# Designing a minibinder for a bacterial 8-oxo-dGTP diphosphatase

The target, 8-oxo-dGTP diphosphatase: MSSADAPRQRIAVVGAAIVQGDRCLAAQRSAQMPLPLQWEFPGGKVELGEDPRAALRRELREELGVDVEVGELLGTGSARQGEVEIVLDVYLARLVGGELHPREHARVGWFTAEELRGLEWAEADVPAVERVCGMLEGERRERPSDPSTA

The starting binder: SEEIEALVRRLRRAIRRLRDDPRSGEESFREAERLAPELIMAAVNYPAFNAVLNFFQAVSYAERRRNEESYEAIAELLERQLDGVERVVRRE

In silico complex, binder last:
């Protein structure tokens, strides 16, 4: 039990680490302010009875105008305030259609692993960031064939 | 909904005080902190949810930064996010 002992409401949210080549999409809802918001993986709420991957496809269509293929779960994070806890599952995703048109975000960008680590991330998104970075770096670091065995 | 609209009005007033009256800034910010969970729970089944989620997270972020940022900067952040909520609520 939490130290608060009060009932806690948990709200399920999904996000997508959309990967293209050696880069991943990240979004920021408030830029160009004295205190801008942190970066996040785009996504939204899982509706009651909705499959999380279906929710993510729906949300990305609404928010960004794109269709994605949703892959593995990369990580789960949370953020709590008062009696409410947001639980975020971040999935690997790849673009399969549509044209990227951010509708609610102030900025979006495609970032390499090094750049992703330099962003200030929303608390709930953090657990997935290093997983994405490792995957992006694996894509770039191809091992050369061993010349002695080739 | 009427509950969402009422909470938004209360939040707007608290955030305005946060900007305009620095001597009561801590009290005003704590009021916003108390109301944010109420707003997201009221919005959980409404189209405004994602905008409210963004506002909810902005309050949490401002809490972590309150000793490093002016109340004016925090108020501008929260006002901007609450504007987003209002746009969706008016549409629905």
């Amino acid at each position: 039990m939490s130290s608060a002992d009060a009932p806690r409401q948990r709200i399920a949210v999904v996000g997508a680490a959309i990967v293209q080549g050696d880069r991943c999409l990240a979004a920021q809802r408030s830029a160009q302010m004295p205190l801008p918001l942190q970066w996040e993986f785009p996504g939204g709420k899982v509706e009651l009875g909705e499959d999380p991957r279906a929710a993510l496809r729906r949300e990305l269509r609404e928010e960004l105008g794109v269709d994605v293929e949703v892959g593995e779960l990369l990580g789960t994070g949370s953020a709590r305030q008062g009696e409410v806890e947001i639980v975020l599952d971040v999935y690997l995703a790849r673009l399969v259609g549509g044209e990227l048109h951010p509708r609610e975000h102030a900025r979006v960008g495609w970032f390499t692993a090094e750049e992703l680590r330099g962003l200030e991330w929303a608390e709930a998104d953090v657990p997935a960031v290093e997983r994405v970075c490792g995957m992006l770096e694996g894509e770039r670091r191809e091992r050369p064939s061993d010349p002695s065995t080739a | 909904s009427e509950e969402i609209e009422a909470l938004v009005r209360r939040l707007r007033r608290a955030i305005r005080r946060l900007r305009d009256d620095p001597r009561s800034g801590e009290e005003s910010f704590r009021e916003a902190e108390r109301l944010a969970p109420e707003l997201i729970m009221a919005a959980v089944n409404y189209p405004a949810f994602n905008a409210v989620l963004n506002f909810f997270q902005a309050v949490s972020y401002a809490e972590r930064r309150r000793n490093e940022e002016s109340y004016e900067a925090i108020a501008e952040l929260l006002e901007r996010q609450l504007d987003g909520v209002e746009r969706v609520v008016r549409r629905e």

None of these binders has been made or tested, so every structure and binding effect is a prediction.

## Trial 1: P37A + I40E + L77V

The binder carrying P37A + I40E + L77V is predicted to bind far less well than the starting design, our first template. It has no reliable docked position. In the template, P37 rests against target Q81 and V84, I40 against target I11 and V84, and L77 against target M33, L35 and L37. Shrinking two nonpolar side chains and charging a third probably undermines these largely hydrophobic contacts.

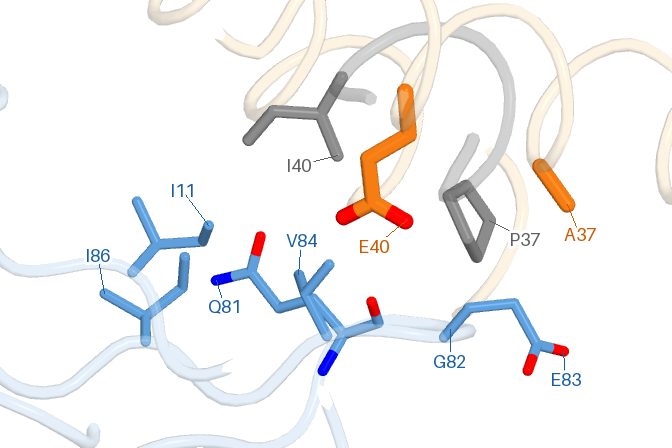
I40E and P37A near target I11, Q81, V84 and I86, with old side chains in gray, new ones in orange and target residues in blue. These views use one predicted model apiece and draw its polar contacts as dashes; a bond that most other predictions lack is treated as absent in the text.

## Trial 2: N50R + R65K + Q81R

After N50R + R65K + Q81R, the modelled interface is plausibly more stable. N50 hydrogen-bonds to target E59 and the K45 backbone. The longer, positive R50 instead forms salt bridges with target E40 and E63 and hydrogen-bonds to the G43 backbone, which may outweigh sitting near the target's positive R29.

K65 loses the old arginine's contacts with target L35 and E120, while binder residue 81 trades target L37 for a hydrogen bond to Q38. This variant becomes the template.

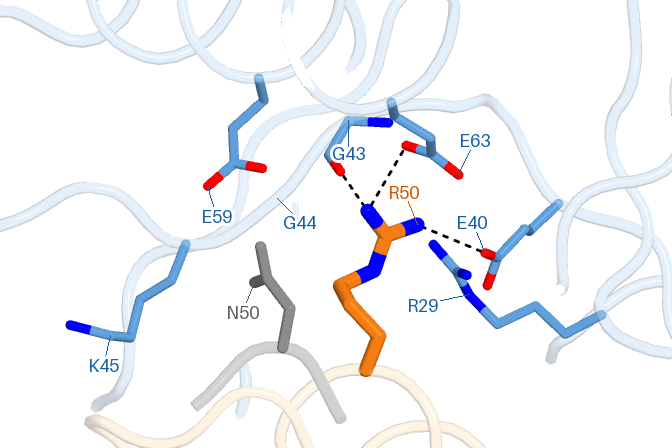
N50R among target R29, E40, G43, K45, E59 and E63.

## Trial 3: L53F + L77Y + R81Y

The L53F + L77Y + R81Y variant's predicted affinity probably sinks far below the template's. No dependable binding mode emerges. In the template, L53 nestles against target V13 and I86, L77 grazes target L35, and R81 bonds to target Q38. Three new aromatic rings may be too much to accommodate, but the contacts cannot identify a culprit.

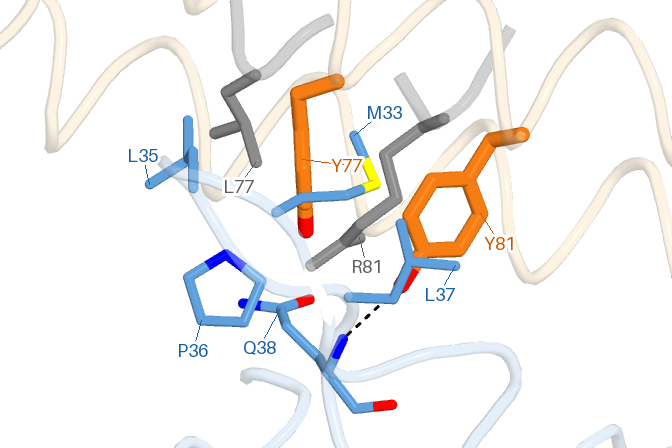
R81Y and L77Y beside target M33, L35, L37 and Q38.

## Trial 4: A36H + N45D + R81Y

Built from the same template, A36H + N45D + R81Y is predicted to be a much weaker binder. Its placement is again uncertain. A36 has no lasting contact to lose, and N45 only brushes target K45 and E47. R81Y removes the arginine that bonds to target Q38 and is shared with trial 3, making it a suspect, though it is never tried alone.

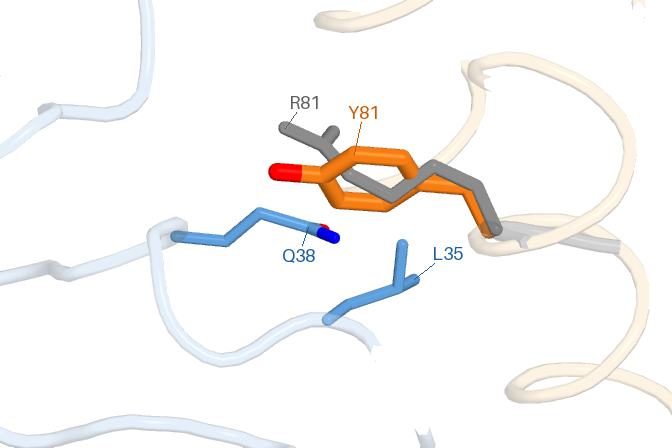
R81Y near target L35 and Q38, with the variant laid onto the template's pose.

## Trial 5: E33A + F56K

Introducing E33A + F56K sharply lowers predicted affinity. The variant finds no convincing fit. E33 only skims target Q81, but F56 lies across target A79, R80, Q81, V84 and I86. Replacing that broad ring with a charged, flexible lysine is the likelier source of trouble.

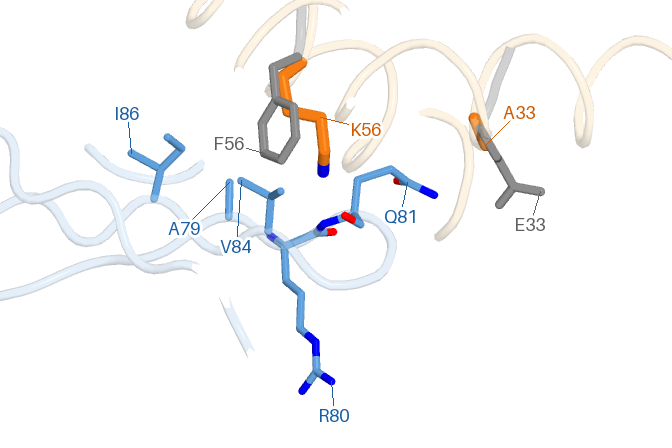
F56K and E33A by target A79, R80, Q81, V84 and I86, with the variant laid onto the template's pose.

## Trial 6: R34D + P37G + L53Y

With R34D + P37G + L53Y, the binder is predicted to outperform the template. Y53 covers target V13 and I86 just as leucine does. Residue 34 gains a faint touch on target G82, and G37 keeps little of proline's contact with target Q81 and V84.

Elsewhere, binder I40 regains target V84, S60 hydrogen-bonds to target Q81, and Y61 leans on target E120. The benefit may come from this resettling rather than any one side chain. All three mutations carry forward.

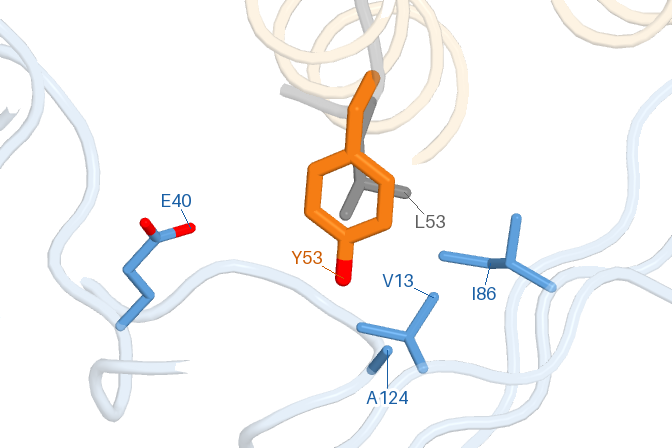
L53Y with target V13, E40, I86 and A124.

## Trial 7: A36F + R50T + R81E

The predicted interface after A36F + R50T + R81E is plausibly far less stable. F36 makes fuller contact with target Q81 than alanine does, but the short, neutral T50 gives up arginine's links to target E63 and G43. Binder R81, which in this template rests on target M33, becomes a glutamate with only glancing contacts. Binder M41 and V44 also lose packing, suggesting that the loosening spreads.

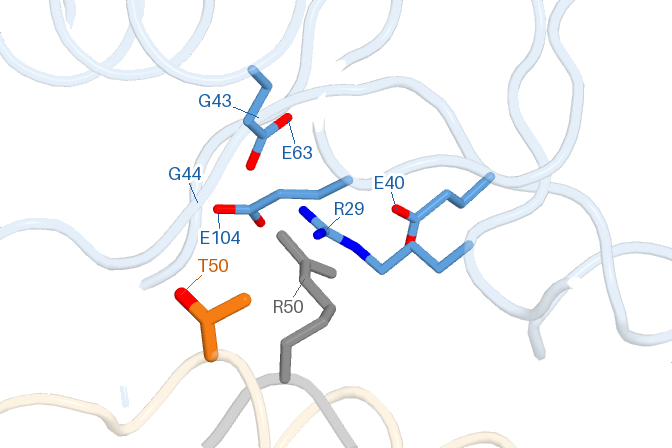
R50T near target R29, E40, G43, E63 and E104.

## Trial 8: R50Q + E63H

The R50Q + E63H variant's computed affinity probably falls below the template's. The binder's own E63 has only marginal contact with target R80 and Q81, so histidine has little to lose. Q50, however, keeps neither the salt bridge to target E63 nor the bond to the target's G43 backbone. Being long and polar seems insufficient here without the positive charge.

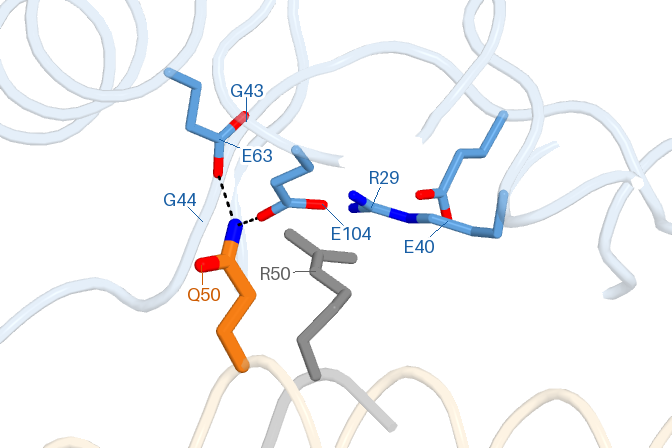
R50Q near target R29, E40, G43, E63 and E104.

## Trial 9: Y53F + Y61K

Y53F + Y61K turns the template into a weaker predicted binder. F53 still covers target V13 and I86, so dropping the hydroxyl changes little visibly. K61 abandons tyrosine's contacts with target Q38 and E120 for E123. Binder Q57 gains a bond to the target's A124 backbone, but binder R80 and R81 leave target M33, and N54 leaves target R29. The contacts point more toward position 61, without isolating it.

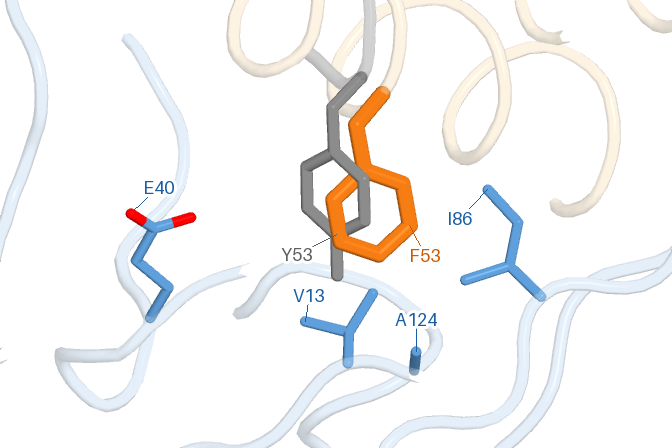
Y53F with target V13, E40, I86 and A124.

## Trial 10: R50Y + N54Y + F56L

Introducing R50Y + N54Y + F56L greatly lowers the expected affinity. Y50 hydrogen-bonds to target E59 and the K45 backbone, much like the original asparagine, but forfeits the salt bridge to target E63. Y54 stays against target R29. Of phenylalanine's broad footprint, L56 retains only target Q81, suggesting that hydrophobicity alone cannot replace the ring.

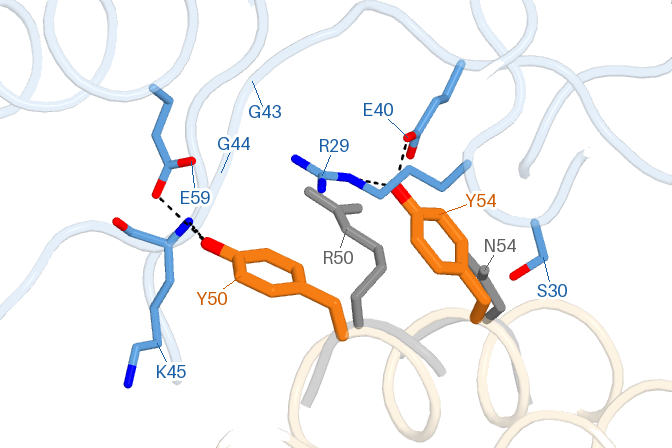
R50Y and N54Y among target R29, E40, G44, K45 and E59.

## Trial 11: I40T + N54F + R91M

The binder carrying I40T + N54F + R91M is predicted to underperform the template. I40 fits against target I11, V84 and I86, whereas the smaller, more polar threonine scarcely reaches that patch. F54 keeps target R29 and adds target E40, apparently without compensating. Residue 91 has no regular contact in either form.

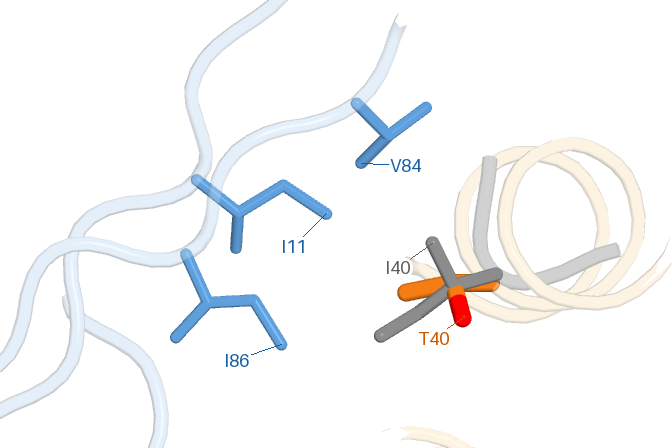
I40T facing target I11, V84 and I86.

## Trial 12: A51P + S60D + R81H

After A51P + S60D + R81H, the modelled interface is plausibly about as stable as before. Residue 51 stays out of contact, D60 loses serine's hydrogen bond to target Q81, and H81 shifts from target M33 to P34. Neither that bond nor arginine at binder position 81 appears essential. The template stays unchanged.

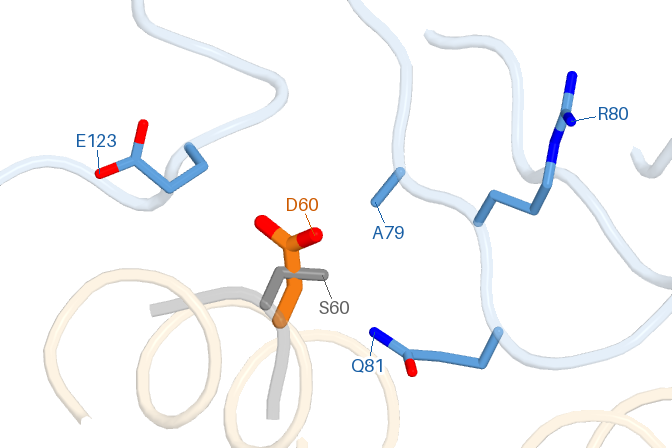
S60D beside target A79, R80, Q81 and E123.

## Trial 13: N54D + G84W

The N54D + G84W variant's predicted affinity probably rises above the template's. N54 already lies against target R29, and the similarly shaped aspartate adds a salt bridge. It may also offset the repulsion between R29 and binder R50.

G84 has no side chain to offer, while tryptophan spreads over target Q32, M33 and H105. Binder L77 and R81 also meet target L37. Either mutation could contribute, and both enter the template.

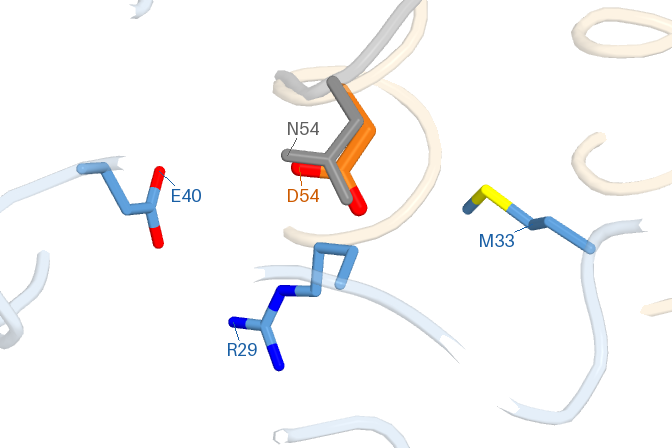
N54D with target R29, M33 and E40.

## Trial 14: N45M + R64E + K65Y

Made from this new template, N45M + R64E + K65Y is a much weaker binder in the prediction. R64E replaces a salt bridge to target E120 with a like charge, which probably disfavors this acidic area. M45 and Y65 lose light contacts with target K45 and E120, respectively. Farther away, binder L77 and R81 release target L37, and W84 releases target H105.

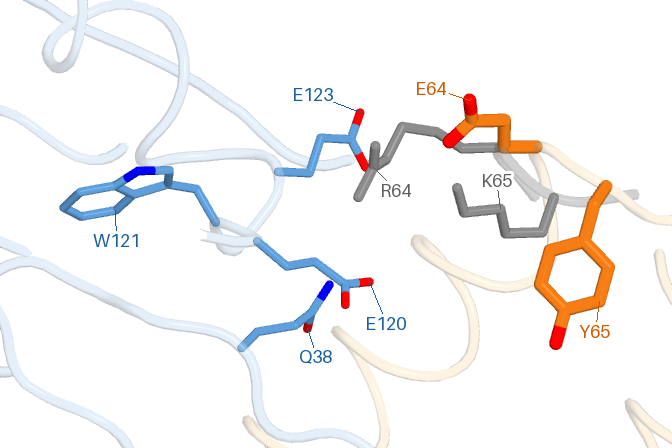
R64E and K65Y near target Q38, E120, W121 and E123.

## Trial 15: R50L + D54Y + L77M

Introducing R50L + D54Y + L77M cuts predicted affinity severely. L50 still touches target R29 but cannot reproduce arginine's bonds to target E40 and G43. Y54 hydrogen-bonds to target R29 and E40, yet lacks aspartate's charge, and M77 slips off target L37. Neutral contacts seem a poor exchange for the salt bridges, especially as binder R64 also loses target E120.

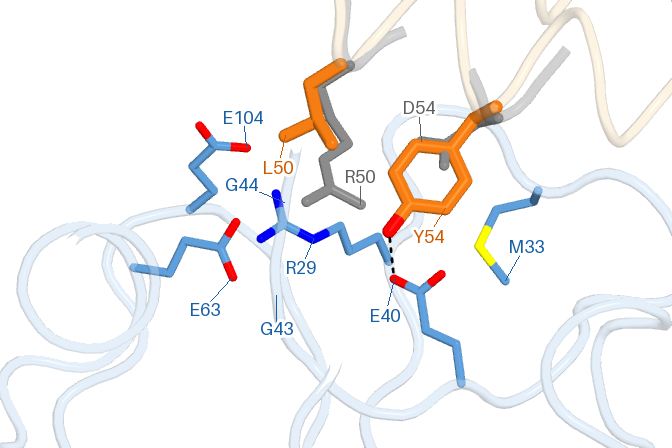
R50L and D54Y among target R29, M33, E40, G43 and E63.

## Trial 16: M41Q + D54N

With M41Q + D54N, the binder is predicted to fall far short of the template. The more polar Q41 keeps target Q9 and V84 but loses methionine's contact with I11. N54 remains beside target R29 without a salt bridge, and binder R50 switches from target E40 to E59. Both mutations look conservative by size, so their altered chemistry probably matters, though their shares cannot be separated.

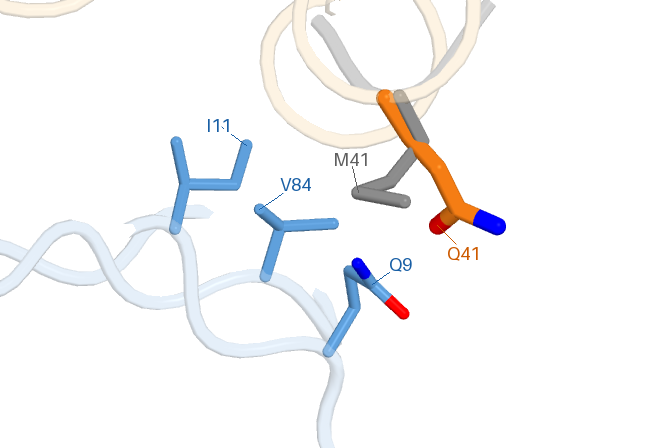
M41Q next to target Q9, I11 and V84.

## What this target wants from a binder

The best design comes from trial 13 and is predicted to bind far better than the start. It carries R34D + P37G + N50R + L53Y + N54D + R65K + Q81R + G84W.

Its sequence: SEEIEALVRRLRRAIRRLRDDPRSGEESFREAEDLAGELIMAAVNYPAFRAVYDFFQAVSYAERKRNEESYEAIAELLERRLDWVERVVRRE

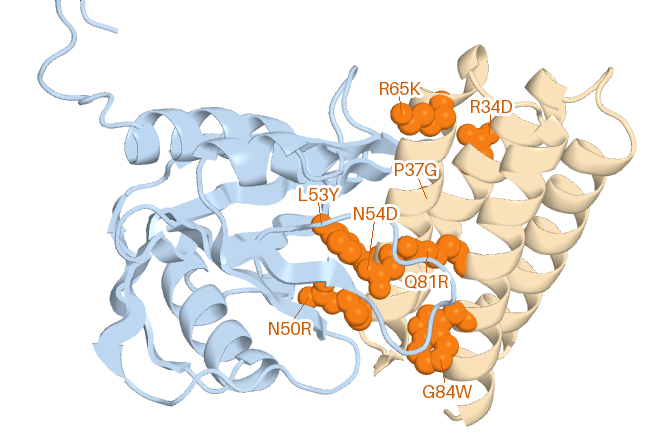
The final complex, with the target pale blue, the binder pale orange and side chains that differ from the start as orange spheres.

Mutations always come in groups here, so preferences at single positions are inferences. The predictions favor hydrophobic cover for target I11, V84 and I86, supplied by binder I40, M41, Y53 and F56, with the last also spanning target A79 to Q81. Binder V44 and F49, never varied, sit against target I11 and K45.

They also favor matched charges: arginine at binder position 50 for target E40 and nearby glutamates, aspartate at 54 for target R29, and arginine at 64 for target E120, with the ring of binder Y61 alongside. Binder W84, R81 and L77 add broad contact around target M33, L37 and H105.

The predictions argue against polar replacements at binder positions 40 and 41, giving up the ring at 56 or 61, neutralizing 50 or 54, and placing an acid at 64. Position 81 tolerates histidine, while tyrosine and glutamate there appear only in variants with much weaker predicted binding.